Q: The target is a Thermoanaerobacteraceae protein annotated as histone acetyltransferase HPA2 and related acetyltransferases: MENIEIIPVTEKSILSNFKKYLIKIYFEAYSSFPQYAYTHPREVKGYLQWLFNHSQGGFFVALEDTMPIGFISTDPSWEDHWLGEKVGEIHEIVVSPSSQKKGIGTLLLKKGIEFLQEKGHHTIGLWVGIENSKAQDFYKKHGFTPGPQAGKWLRMYLKLK

The starting design is a 76-residue minibinder: MTLDEFIASFNHEKLKDFLRKHPKQDKAFLKKAALAEYDRYKHFLEERFGATKEQLKEFVIRMFDIFEKLSKEVNQ

A model of the two together, with the target as the first chain:
């Protein structure tokens, strides 16, 4: 933890520098739950670009000794069709399995929530796999509560004051 | 939730407000608006609904139809 840094990805050049590593982290993080993830590097490359394009500065990379070990992507303009309002969305949060138990997920989650709150949001939303009980417990620990289910996915919300 | 239910969940008053900000609502503009909704939701539709290429095409067509209908309502 002493060498952990969270940095924003605010420019295409920064994303390009990290993209190869973020694709690897994505596949590693979803290795136990491949049914919840894209399966080809080209798809993940396009997905990372889409995440960046919709983040409005809310894309953060966790570094350990200058090496990427996780990321979070947020979207402050996401329209939630179940609530009928805009929410602060967390589209993706992943941590390298080799960096688990270092609190990286908590650091990234708090950074994303802080960003979305600064954008004026009082409701944060995300989707988590219905079979991924560890991720669900992680979000519940941080105040997220279950919402509706859509297929193999569970919606979860955090209400801020 | 099905694709039909998701499409039905779009808030038409918000879509009308968007249209009111663009006085020239020709067919090309409405197609562009439908494609913008596709771009916004494409990864959601692919990952969460498991939408096929045919269902993604259907989404674009139905959003265009919605925008055409709402454009007529706004400009009456």
């Amino acid at each position: 933890m002493e060498n952990i840094e969270i940095i924003p990805v605010t420019e295409k050049s920064i994303l390009s520098n990290f993209k190869k590593y973020l694709i690897k982290i994505y596949f590693e993080a979803y290795s136990s739950f491949p049914q919840y993830a894209y399966t080809h590097p080209r798809e993940v490359k396009g997905y990372l670009q889409w995440l960046f394009n919709h983040s409005q500065g809310g894309f953060f990379v966790a570094l350990e000794d200058t090496m990427p070990i996780g990321f979070i992507s947020t979207d402050p303009s996401w329209e939630d069709h179940w609530l009928g309002e805009k929410v602060g969305e967390i589209h993706e949060i992943v941590v390298s399995p080799s960096s688990q138990k270092k609190g990286i997920g908590t650091l990234l989650l708090k950074k994303g929530i802080e960003f979305l709150q600064e954008k004026g949001h009082h409701t944060i939303g995300l989707w988590v796999g219905i079979e991924n009980s560890k991720a669900q417990d992680f979000y519940k620990k941080h105040g997220f509560t279950p919402g509706p289910q859509a297929g193999k996915w569970l919606r979860m919300y955090l209400k801020l004051k | 939730m099905t694709l039909d239910e998701f499409i039905a969940s779009f808030n038409h008053e918000k879509l009308k407000d968007f249209l009111r900000k663009h006085p020239k609502q020709d067919k090309a503009f409405l197609k562009k608006a439908a494609l913008a909704e596709y771009d916004r939701y494409k990864h959601f539709l692919e990952e969460r609904f498991g939408a096929t290429k045919e269902q993604l095409k259907e989404f674009v067509i139905r959003m265009f139809d919605i925008f055409e209908k709402l454009s007529k309502e706004v400009n009456q």

A: All structures and binding outcomes here come from computed models of the complex, not from measurements.

Q: The first trial puts glutamate in place of the binder's Arg40. Is this variant going to bind the target worse?

A: Yes, it is predicted to bind far worse. Arg40, on the binder's third helix, hydrogen-bonds to the backbone of the target's Ser77, whereas the variant has no reliable bound arrangement. Glutamate reverses the charge and lacks arginine's hydrogen-bond donors, either of which could matter.

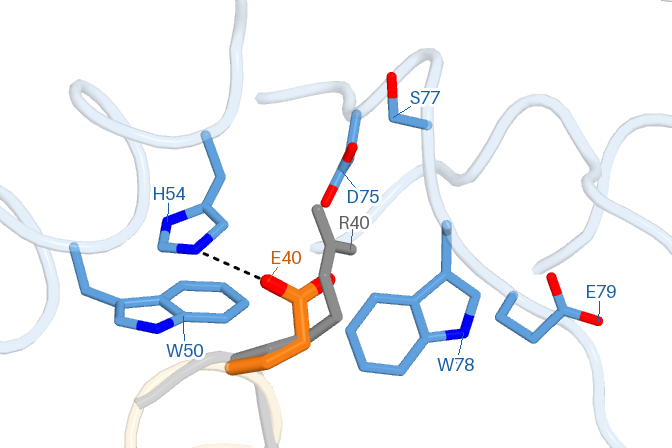
Glutamate (orange) in place of the binder's Arg40 (gray), with target residues in blue, including Asp75, Ser77 and Glu79. Only one of the repeated predictions is pictured each time, with dashes for its possible hydrogen bonds; the text follows the consensus of the predictions, so the two can differ.

Q: Should methionine in place of the binder's His43 go into the affinity-maturation round?

A: No; it is expected to undermine binding. From helix 3, His43 rests against the target's Tyr38, Tyr47 and Trp50 and hydrogen-bonds to Tyr38. With methionine, the binder's placement becomes uncertain, perhaps because this aromatic cluster suits a flat, polar ring better than a flexible chain.

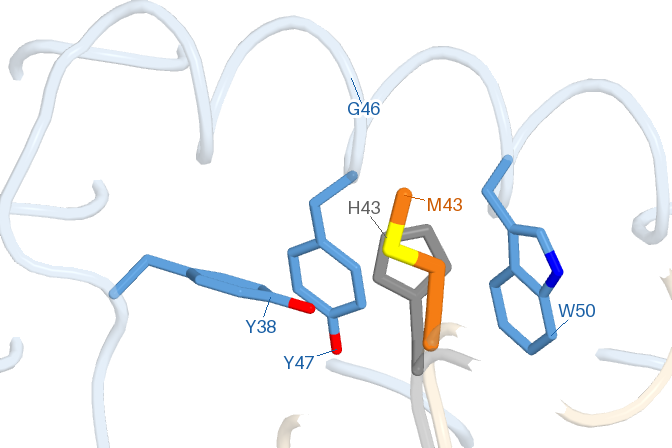
Methionine in place of the binder's His43, with the target's Tyr38, Tyr47 and Trp50.

Q: Is lysine in place of the binder's Glu46 likely to gain or lose affinity?

A: The prediction is a gain, and this variant becomes the running best. Glu46, on helix 3, hydrogen-bonds to the target's Tyr38, which lysine only grazes. These contacts do not explain the improvement, though they suggest that this hydrogen bond is dispensable.

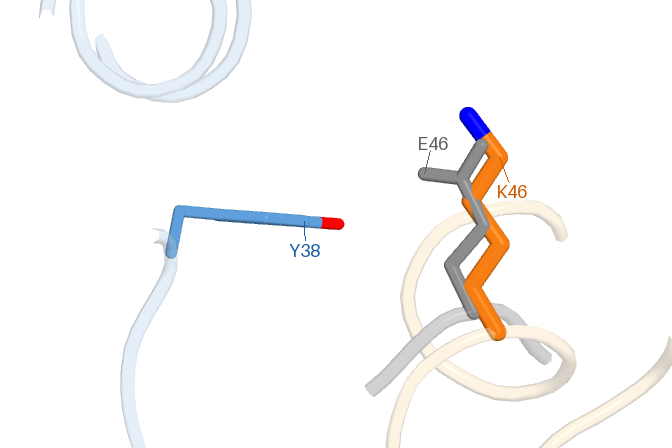
Lysine in place of the binder's Glu46, with the target's Tyr38.

Q: With Lys46 carried forward, does glutamate in place of the binder's Asp39 make binding worse?

A: Yes, modelled binding is worse. In the running best, this helix 3 aspartate has a backbone hydrogen bond with the target's Trp50 and also hydrogen-bonds to the target's His54. Glutamate keeps only the Trp50 bond, although the binder's Ser9 gains packing against the target's His81. Since the charge is unchanged, the extra length probably spoils the fit to His54.

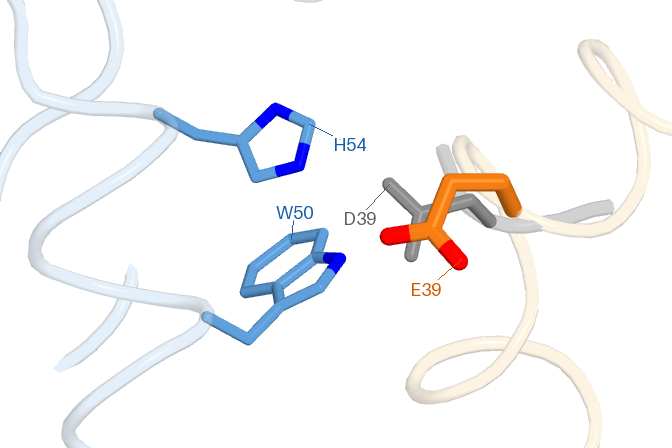
Glutamate in place of the binder's Asp39, with the target's Trp50 and His54.

Q: Should glutamate in place of the binder's Arg48 be taken forward?

A: No; it is predicted to undermine binding severely. Arg48, on helix 3, lies against Trp127 and Trp153, both on target strands, and the variant cannot be placed with confidence. A short, negatively charged side chain is plausibly a poor partner for two electron-rich tryptophan rings.

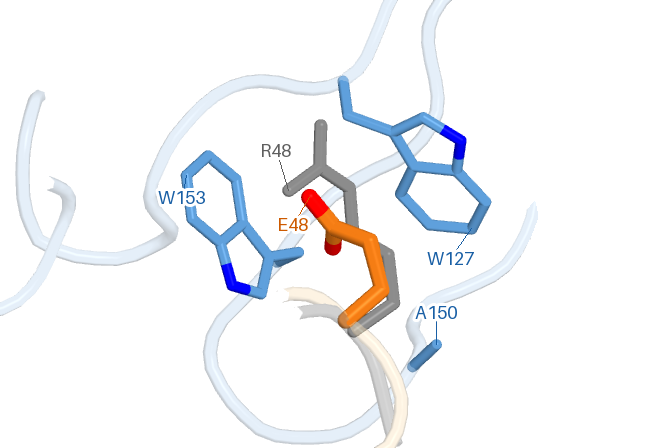
Glutamate in place of the binder's Arg48, laid onto the earlier design's pose, with the target's Trp127, Ala150 and Trp153.

Q: Assess whether glycine in place of the binder's Arg40 is likely to raise or lower affinity.

A: Expect a large drop. In the running best, Arg40 forms a salt bridge with the target's Asp75, sits against the target's Ser77 and hydrogen-bonds to its backbone. The glycine variant finds no convincing position. Removing the side chain forfeits those interactions, and glycine's flexibility may also loosen the helix.

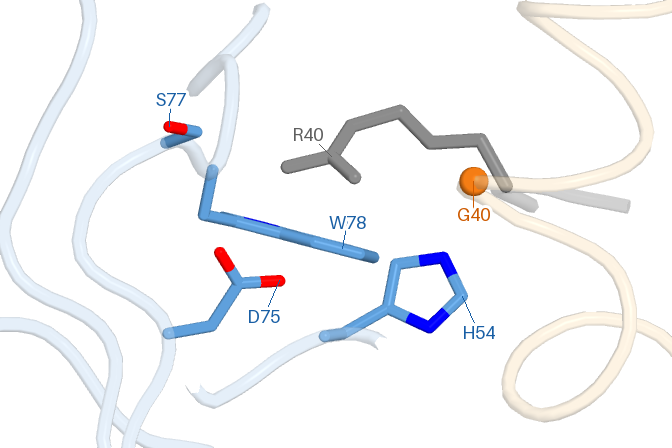
Glycine in place of the binder's Arg40, with the target's His54, Asp75, Ser77 and Trp78.

Q: Will the design bind worse with leucine in place of its Asp39?

A: Yes, far worse in the predictions. Where aspartate bonds with the target's Trp50 and His54, leucine leaves the whole binding arrangement in doubt. Its side chain cannot form hydrogen bonds, and together with the glutamate result, this suggests that both polarity and short length matter here.

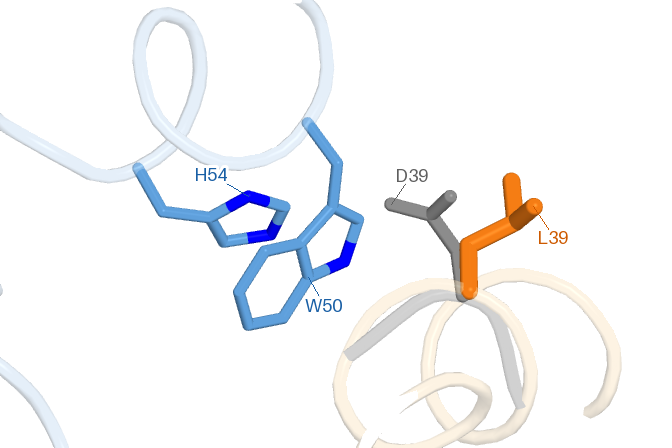
Leucine in place of the binder's Asp39, with the target's Trp50 and His54.

Q: Does tyrosine in place of the binder's Arg40 belong in the maturation round?

A: No; computed binding weakens. Tyrosine lies against the target's His54 and Trp78 and hydrogen-bonds to the target backbone at Ser77 and Glu79. However, the salt bridge to the target's Asp75 disappears, as does the bond from the binder's Asp39 to His54. The new contacts apparently do not repay those losses.

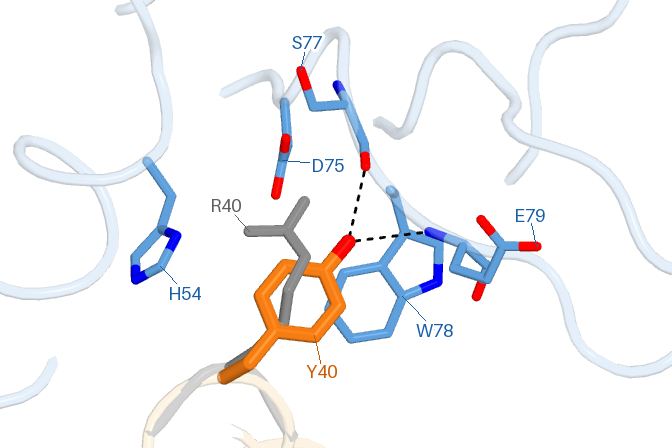
Tyrosine in place of the binder's Arg40, with the target's His54, Asp75, Ser77, Trp78 and Glu79.

Q: Which way is affinity likely to move with glutamine in place of the binder's Tyr41?

A: Sharply down, by prediction. Tyr41, on helix 3, nestles against the target's Trp78 and His81 and hydrogen-bonds to the histidine. No trustworthy complex emerges with glutamine. It can still form hydrogen bonds, so the broad aromatic surface is probably what is missed.

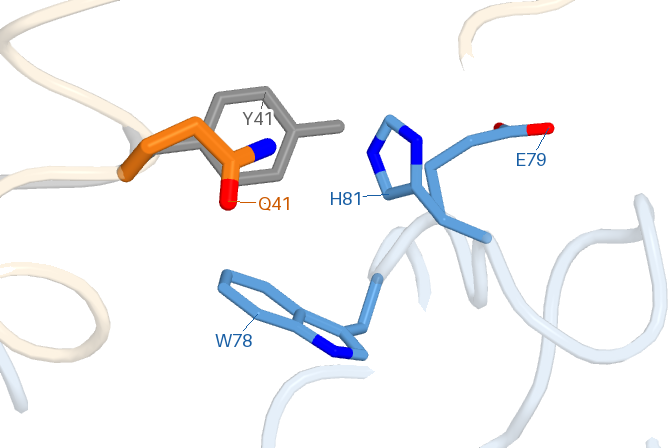
Glutamine in place of the binder's Tyr41, with the target's Trp78, Glu79 and His81.

Q: Is valine in place of the binder's Arg48 going to make binding worse?

A: No, predicted binding is better, and Val48 joins Lys46 in the running best. Valine touches the same target residues as arginine, Trp127 and Trp153. A compact hydrophobic group may cover these rings without the cost of partly burying a charge, which would also fit glutamate's poor showing.

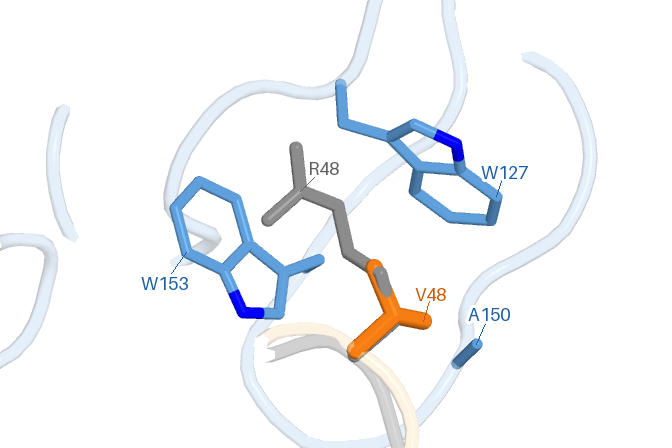
Valine in place of the binder's Arg48, with the target's Trp127, Ala150 and Trp153.

Q: Should leucine in place of the binder's Phe49 go into the maturation round?

A: Yes; it is predicted to boost binding, so the running best now carries Lys46, Val48 and Leu49. Neither residue at this helix 3 position makes a lasting contact with the target, so the contacts leave the gain unexplained.

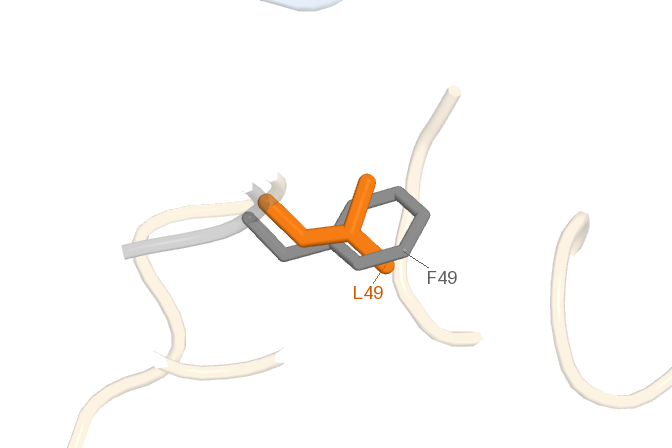
Leucine in place of the binder's Phe49, with no target residue near enough to be drawn.

Q: Assess methionine in place of the binder's Phe44: a likely gain or loss of affinity?

A: Likely neither; predicted affinity holds, and the running best keeps Phe44. This helix 3 ring meets the target's Trp78, Trp82 and Trp127. Methionine retains Trp78 and Trp82 but loses Trp127, while the binder's Leu49 comes into contact with Trp82. Hydrophobic packing seems able to redistribute here at little cost.

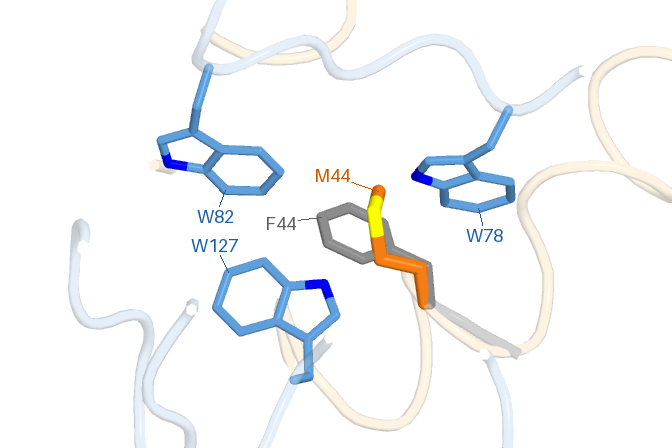
Methionine in place of the binder's Phe44, with the target's Trp78, Trp82 and Trp127.

Q: Is a variant with proline in place of the binder's Phe44 going to bind worse?

A: Yes, it is expected to bind far worse. Phenylalanine's packing among the target's tryptophans gives way to a complex with no dependable geometry. Proline lacks the backbone amide hydrogen that a helix uses, so it probably distorts helix 3 as well as offering less hydrophobic surface.

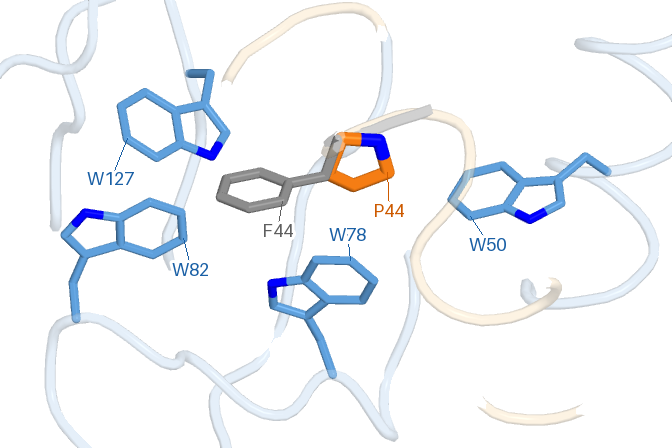
Proline in place of the binder's Phe44, with the target's Trp50, Trp78, Trp82 and Trp127.

Q: Is leucine in place of the binder's Met1 a mutation to carry forward?

A: No; it weakens modelled binding. Both side chains reach from the binder's N-terminal loop to Trp82, in a target loop, so the contacts show no clear cause. Unbranched methionine may simply conform better to the ring.

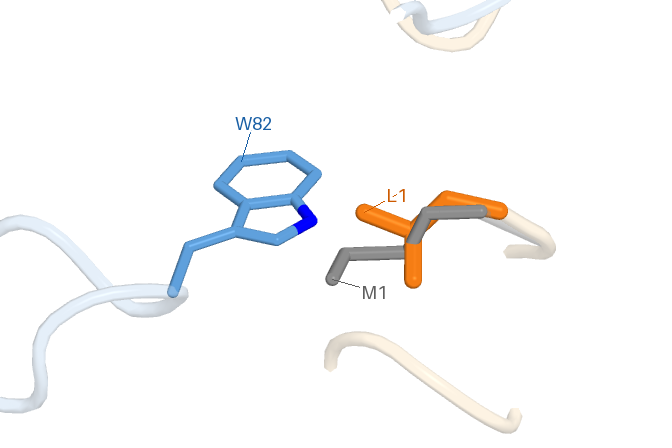
Leucine in place of the binder's Met1, with the target's Trp82.

Q: Would phenylalanine in place of the binder's Arg40 gain or lose affinity?

A: It is predicted to lose affinity. In the current running best, Arg40 only brushes the target's Trp50, His54 and Trp78, while phenylalanine settles against His54 and Trp78, so direct contacts do not account for the loss. Arginine's positive charge, which all its replacements lack, may suit the target's nearby acidic residues even without a steady salt bridge.

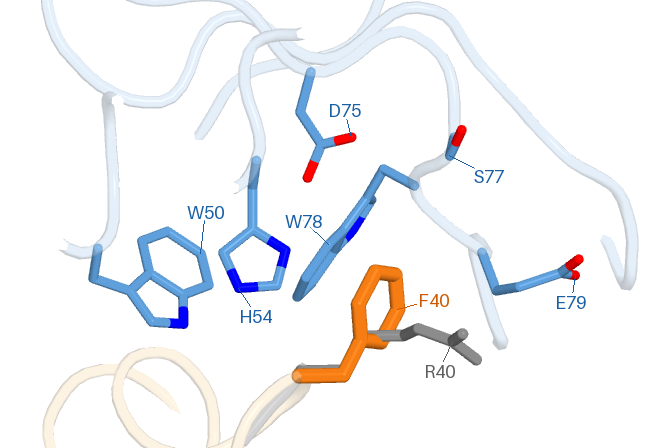
Phenylalanine in place of the binder's Arg40, with target residues including His54, Asp75 and Trp78.

Q: Does valine in place of the binder's Phe6 make binding worse?

A: Yes, computed binding is far worse. Either residue contacts the target's His81 from helix 1, but with valine the binder's Tyr41 loses its hydrogen bond to that histidine. The binder's Arg40 gains packing against the target's His54, evidently without compensating. The larger phenyl ring may help keep Tyr41 and His81 aligned.

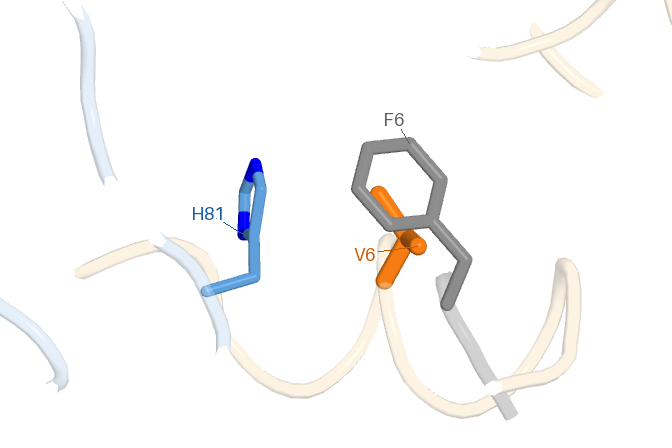
Valine in place of the binder's Phe6, with the target's His81.

Q: Should tyrosine in place of the binder's Phe6 go into the maturation round?

A: No; it is predicted to undermine binding. Tyrosine still meets the target's His81, and the binder's Arg40 gains a hydrogen bond to the target's His54, but the binder's Tyr41 loses both its packing and its hydrogen bond with His81. Even an added hydroxyl seems enough to disturb this cluster.

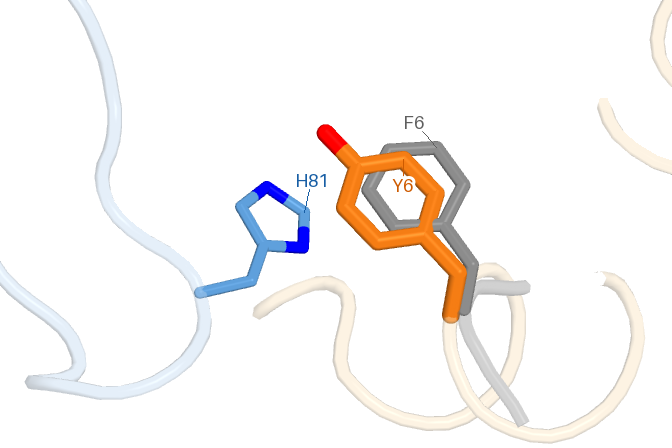
Tyrosine in place of the binder's Phe6, with the target's His81.

Q: Which design is best overall?

A: The binder with lysine in place of Glu46, valine in place of Arg48 and leucine in place of Phe49. It is predicted to bind far better than the start, with a confidently modelled interface.

Its sequence is: MTLDEFIASFNHEKLKDFLRKHPKQDKAFLKKAALAEYDRYKHFLKEVLGATKEQLKEFVIRMFDIFEKLSKEVNQ

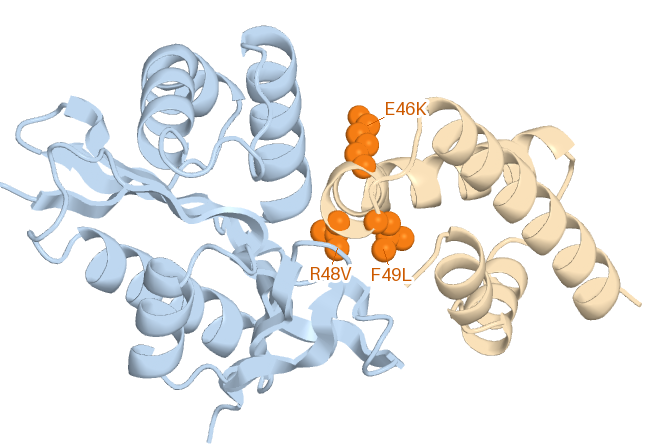
The whole final complex, with the target pale blue, the binder pale orange and the side chains that differ from the start as orange spheres.

Q: What does this target want from a binder?

A: The predictions favor a helix that covers the target's aromatic residues and adds well-placed hydrogen bonds. On binder helix 3, that means short, polar Asp39 for the target's Trp50 and His54, the His43 ring for its Tyr38, Tyr47 and Trp50, and aromatic Tyr41 for its Trp78 and His81. Binder position 44 takes phenylalanine or methionine among the tryptophans, and compact, hydrophobic Val48 suits the target's Trp127 and Trp153. The binder's Arg40, Lys46 and Leu49 are also preferred, despite little or no direct contact in the final complex.

Outside that helix, the binder's Phe6, Ser9 and Phe10 gather around the target's His81, its Met1 meets the target's Trp82, and its Lys14 forms a salt bridge with the target's Glu79. Of these, only Met1 and Phe6 are varied, and both are favored as they are.

The predictions argue against glutamate at binder positions 40 and 48, glycine or aromatic rings at 40, proline at 44, longer or nonpolar side chains at 39, giving up the rings at 41 and 43, and mutations that disturb the pairing of the binder's Tyr41 with the target's His81.